Biochemist: A tryptophan on a helix stands out at this site on the bacterial plasmid stability protein, our target. The binder is a nanobody, numbered sequentially rather than by an antibody scheme.

The target sequence is: MKYLLDTNVISEIRKRNSNPRVLSYMRNIPIEDLFLSVVCIGEIAKGIEKLPLGKKKEELAYWLDSAVPEQFADCILPLDSECMQEWGRMCAKSKRTLPVLDSLIAATALVHRLILLTRNISDFEDIPGLSCISPWNGKH

The starting binder is: QLQLVESGGGLVQAGGSLRLSCTASGSTLSMGWFRQGPGKEREFVAYITYSGGRTYYADSVKGRFTISRDNAKNTLYLQMNSLKSEDTAVYYCAAYDGSSLLTEVWGKGTRVTVSS

Structural biologist: That tryptophan is the target's W63, which meets binder Y96. Nearby, binder L101 and L102 lie against a hydrophobic patch, while other binder residues reach the target's acidic D65 and E70. All structures and binding outcomes here are computed, not measured.

Biochemist: How does R54Q+Y56V look for binding?

Structural biologist: Poor; predicted binding deteriorates from the start. Binder R54 forms a salt bridge with target D65, and binder Y56 hydrogen-bonds to that aspartate while resting on target Y62. The edits remove a charge, a ring and a hydroxyl together, and the mutant cannot be placed reliably, so which loss matters is unclear.

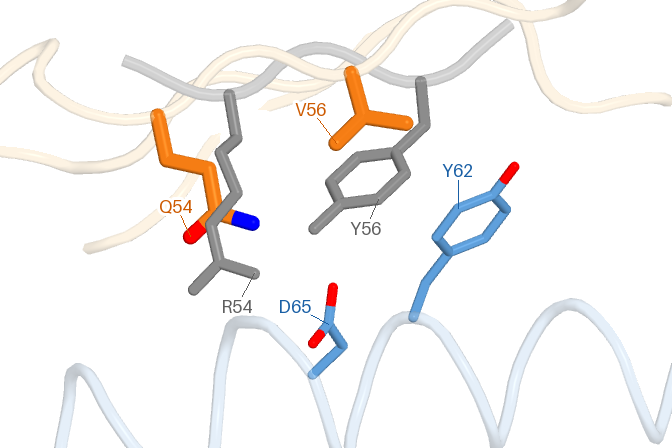
R54Q+Y56V beside target Y62 and D65, with old side chains in gray, new ones in orange and target residues in blue. The close-ups each come from a single predicted structure, whose polar contacts are dashed; the text goes by what most predictions agree on, which may be fewer bonds.

Biochemist: I wonder how L29S+Y50K affects recognition of the target.

Structural biologist: Predicted recognition suffers badly. Binder L29 lies against target E70 and Q71, and binder Y50 has a backbone hydrogen bond with E70. The mutant's position is uncertain, but serine plausibly offers too little surface to replace leucine's packing.

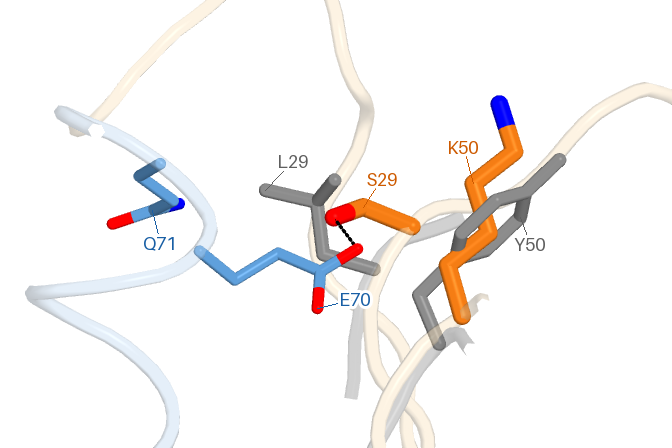
L29S+Y50K near target E70 and Q71.

Biochemist: What is the expected outcome of Y50R+R54K against the best design so far?

Structural biologist: Likely much impaired relative to the start, which still leads. The original residues engage target E70 and D65, and no dependable arrangement emerges for their replacements. Positive side chains would seem to suit those acids, so the contacts don't explain the drop.

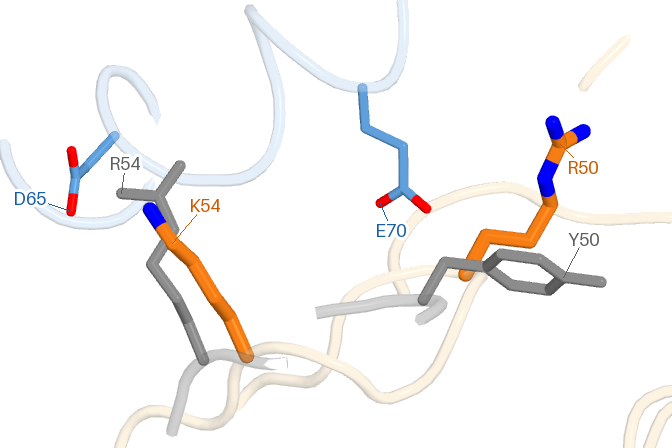
Y50R+R54K with target D65 and E70.

Biochemist: How does binding look with L29S+S30K?

Structural biologist: Very poor; it falls sharply in the prediction. Binder S30 holds target E70 through both backbone and side-chain hydrogen bonds, next to the packing from binder L29. The new contacts are unresolved. Lysine may crowd a spot that fits serine, and shortening the leucine may also cost something.

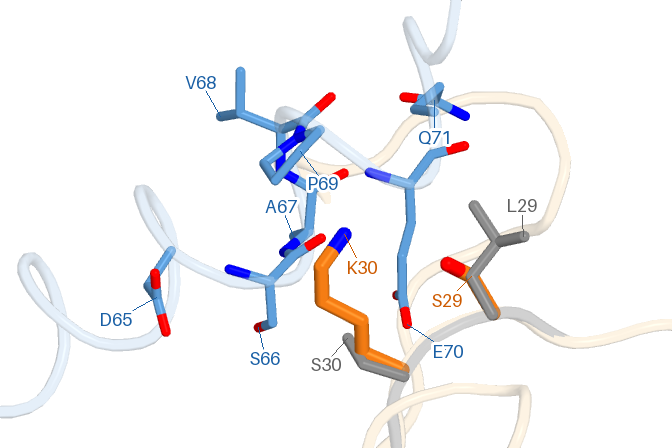
L29S+S30K laid onto the earlier design's pose, along target D65 through Q71.

Biochemist: What does Y96W+L102Q do to recognition?

Structural biologist: It is predicted to suffer greatly. Binder Y96 hydrogen-bonds to target W63 and presses against W63 and A67, while binder L102 covers target V68, Q71 and F72. Without a trustworthy mutant complex, I can only infer that tryptophan fits badly, that polar glutamine is unsuited to this largely greasy surface, or both.

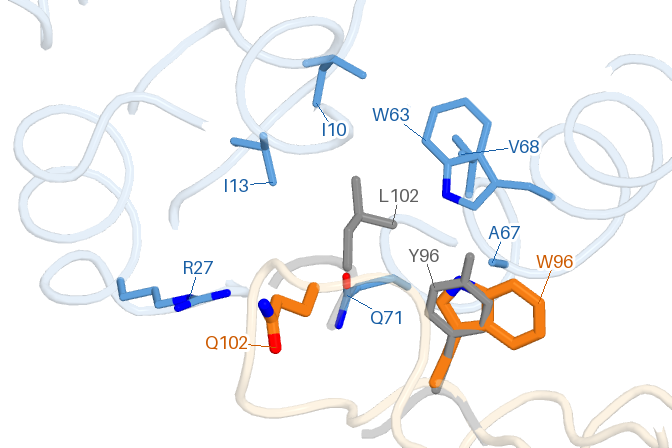
Y96W+L102Q superimposed on the earlier pose, with target residues including W63, A67, V68 and Q71.

Biochemist: What should we expect from S30N alone?

Structural biologist: Likely far weaker binding than the start, and here a single edit is responsible. Serine's hydrogen bonds to target E70 give way to an interface that cannot be modelled with confidence. Asparagine can also hydrogen-bond, so serine's small size or precise geometry probably matters more than polarity alone.

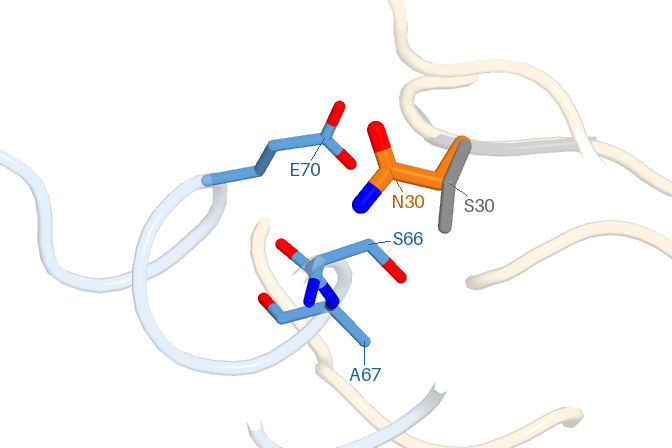
S30N laid onto the earlier pose beside target S66, A67 and E70.

Biochemist: How does L29G+R54K look for binding?

Structural biologist: Very poor; computed binding deteriorates steeply. Glycine removes the side chain that meets target E70 and Q71, and lysine changes the group paired with target D65 while keeping its charge. Lost packing or a looser backbone could contribute, though the mutant has no clear placement to confirm either.

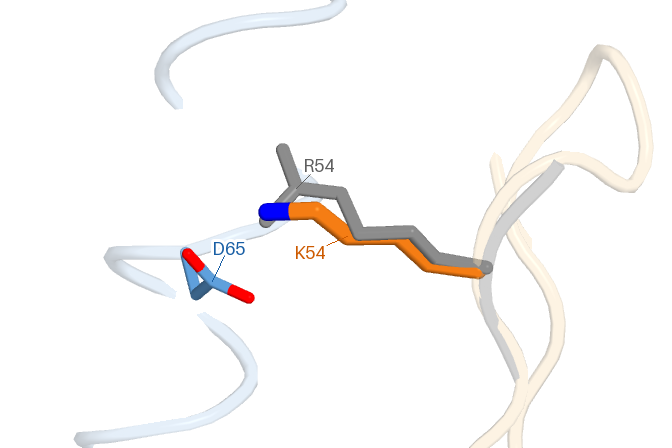
R54K overlaid on the earlier pose near target D65.

Biochemist: Help me understand the effect of L29E+Y56N on recognition.

Structural biologist: Modelled recognition suffers heavily. Glutamate puts a negative charge where leucine touches target E70, and asparagine removes the ring resting on target Y62. Repulsion and lost packing are both reasonable guesses, since the new contacts cannot be assigned.

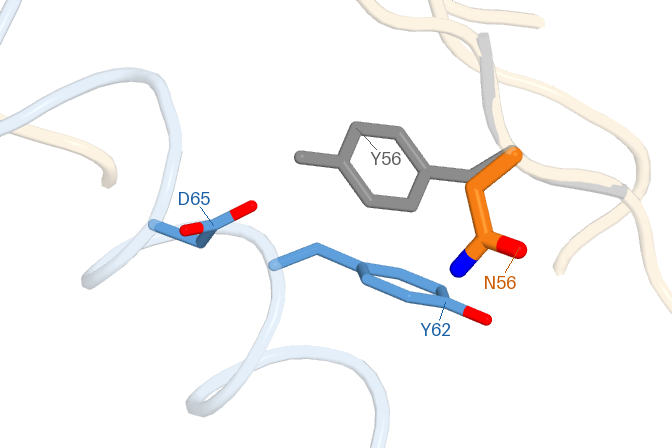
Y56N set onto the earlier pose, with target Y62 and D65.

Biochemist: How is G98P expected to compare with the best design so far?

Structural biologist: Likely improved, so G98P is carried forward. Glycine only grazes target I31, and proline only grazes target I31 and Q71, which explains little. Proline restricts the backbone and may hold this binder loop in a shape suited to the site.

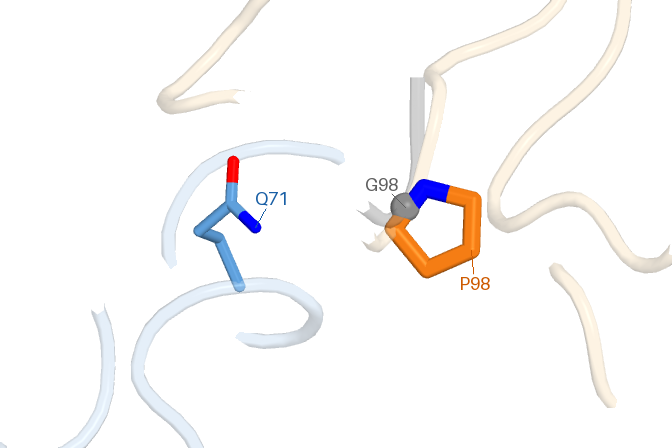
G98P next to target Q71.

Biochemist: On that background, how does P98A+S100N look?

Structural biologist: Poor; predicted binding declines. Alanine keeps proline's faint contacts with target I31 and Q71. Binder S100 in this design merely brushes those two and target R27, and asparagine loses the touch on R27. Binder R42 also comes near target R16, so repulsion between like charges or a more flexible loop might be responsible.

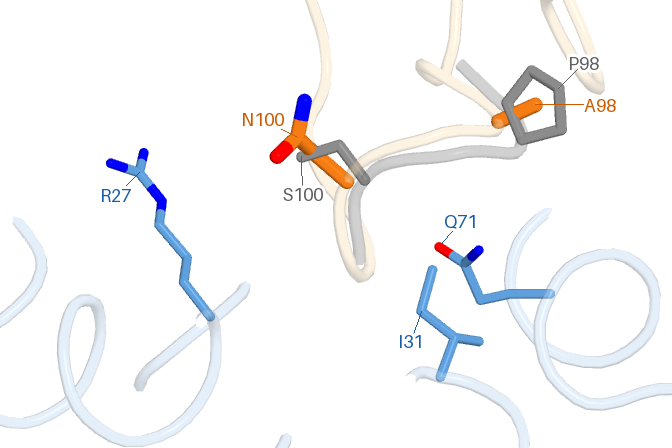
P98A+S100N with target R27, I31 and Q71.

Biochemist: I wonder what Y56M+L101Q does to recognition.

Structural biologist: It suffers severely in the prediction. Binder L101 nestles among target I13, M26, L34 and F72, all hydrophobic, where burying glutamine's amide would probably be costly. Methionine also lacks the ring and hydroxyl that binder Y56 offers target Y62 and D65. The mutant's binding mode is uncertain, and either edit could contribute.

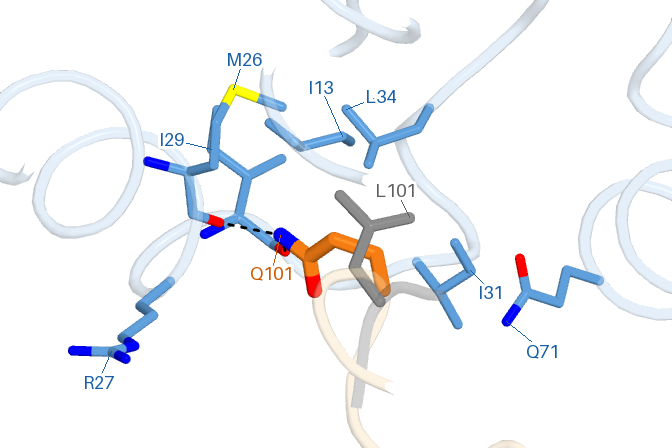
L101Q among target residues including I13, M26, I31 and L34.

Biochemist: What is the expected outcome of Y50R+S100V?

Structural biologist: Likely improved over the G98P design, and both edits are kept. Binder R50 retains the backbone hydrogen bond with target E70 and now packs against that oppositely charged residue. Binder V100 and P98 each gain a backbone hydrogen bond with target Q71, suggesting a better seated loop. Neither edit can take the credit alone.

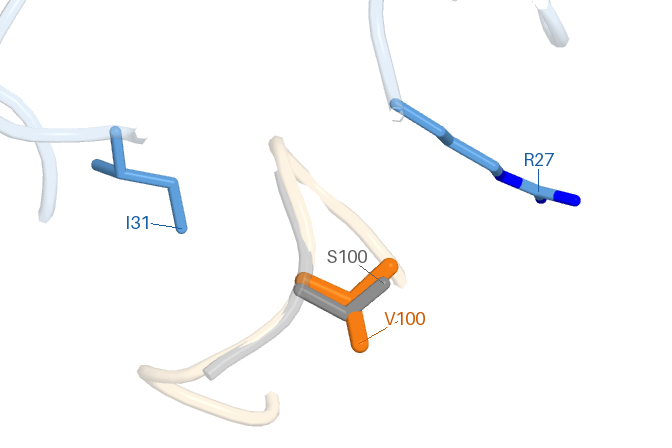
S100V beside target R27 and I31.

Biochemist: How does R50S+R54N look for binding?

Structural biologist: Poor; modelled binding weakens. Serine keeps the backbone bond with target E70 and trades arginine's packing for another hydrogen bond. Asparagine loses the salt bridge to target D65 and finds no stable partner. Elsewhere, binder S30 loses a hydrogen bond to target S66, binder L102 stops packing against target Q71, and binder D59 approaches the like-charged target E58. The cost may be spread across these changes.

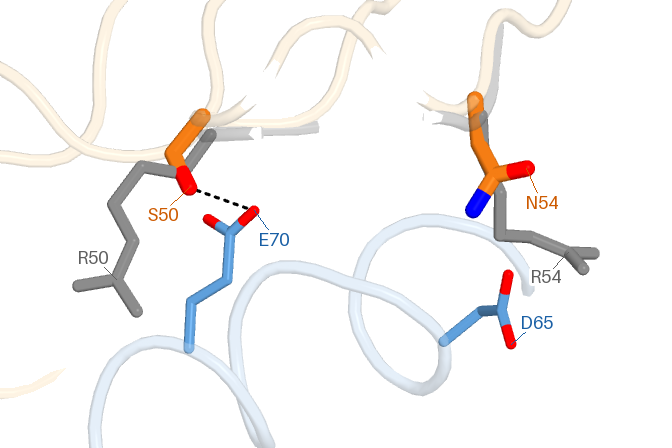
R50S+R54N near target D65 and E70.

Biochemist: How is recognition affected by V100Y+L102T?

Structural biologist: It is predicted to suffer greatly. Both original residues make backbone hydrogen bonds with target Q71, and the leucine also lies against target A67, V68, Q71 and F72. No reliable complex emerges afterward. Threonine may be too short and polar for that patch, or tyrosine too bulky for the loop.

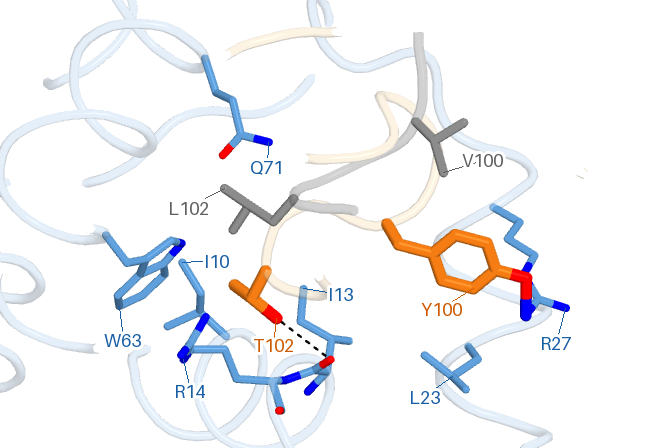
V100Y+L102T with target residues including I10, I13, R27, W63 and Q71.

Biochemist: What should we expect from Y47R+R54K against the best design so far?

Structural biologist: Likely improved, so both edits are carried forward. Binder R47 rests on target Y62 as the tyrosine does, while K54 only skims target D65, giving up the salt bridge. Binder S30 switches a hydrogen bond from target S66 to Y62, binder Y56 gains one to S66, and binder L102 reaches target W63. Packing is lost between binder F44 and target Y62, and between binder R50 and target E70. The benefit may come from this wider resettling.

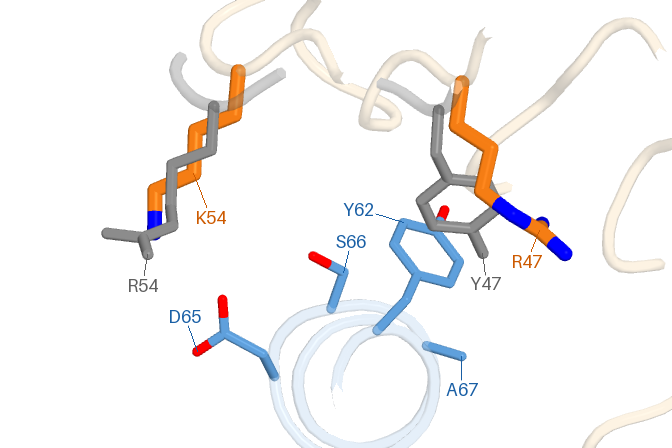
Y47R+R54K alongside target Y62, D65, S66 and A67.

Biochemist: How does L29T+Y56V look for binding?

Structural biologist: Very poor; predicted binding drops sharply. Threonine contacts target E70 in place of leucine's Q71, and valine still meets target Y62 but loses the hydrogen bond to S66. New contacts appear from binder R42, T49 and D97 to target K55, E70 and Q71 respectively, but they apparently cannot compensate for the smaller side chains.

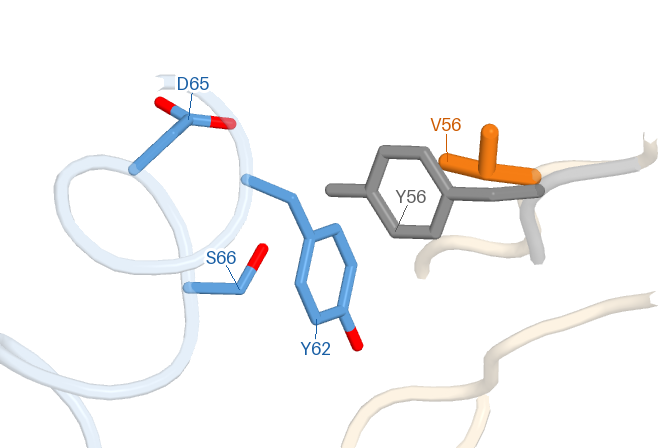
Y56V with target Y62, D65 and S66.

Biochemist: Which design ranks best overall?

Structural biologist: The one carrying Y47R+Y50R+R54K+G98P+S100V. Its predicted binding is far better than the start's, and its interface is modelled with confidence.

Its sequence is: QLQLVESGGGLVQAGGSLRLSCTASGSTLSMGWFRQGPGKEREFVARITRSGGKTYYADSVKGRFTISRDNAKNTLYLQMNSLKSEDTAVYYCAAYDPSVLLTEVWGKGTRVTVSS

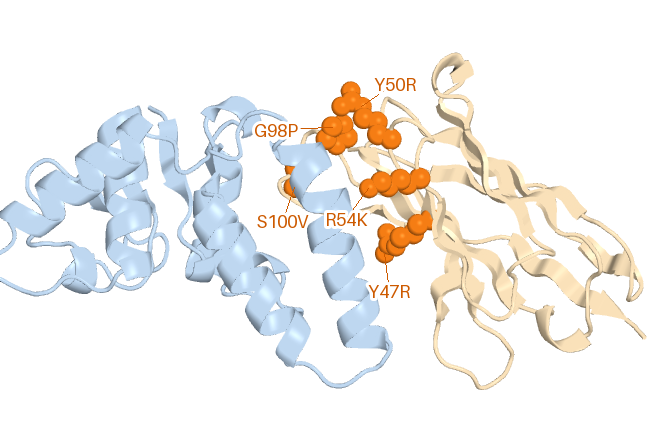
The whole final complex, with the target in pale blue, the binder in pale orange and side chains that differ from the start as orange spheres.

Biochemist: So what does this target want from a binder?

Structural biologist: The predictions favor hydrophobic packing bordered by well-placed hydrogen bonds. Binder L101 covers target I13, I31, L34 and F72, while binder L102 and Y96 gather around target W63 and A67. Proline is favored at binder position 98, with valine at 100 in a loop whose backbone bonds to target Q71.

Along the target's stretch from Y62 to Q71, they favor a binder with leucine at 29, a small serine at 30 and tyrosine at 56. They disfavor enlarging S30, shrinking L29 or Y56, and making L101 or L102 polar, although only S30N isolates one of those losses.

Positive side chains at binder positions 47, 50 and 54 are favored only in context. Y50R+R54K is predicted to be very damaging on the starting binder, yet both edits appear in the best design, which does without the salt bridge to target D65. Matching charges alone is therefore an unreliable guide at this site.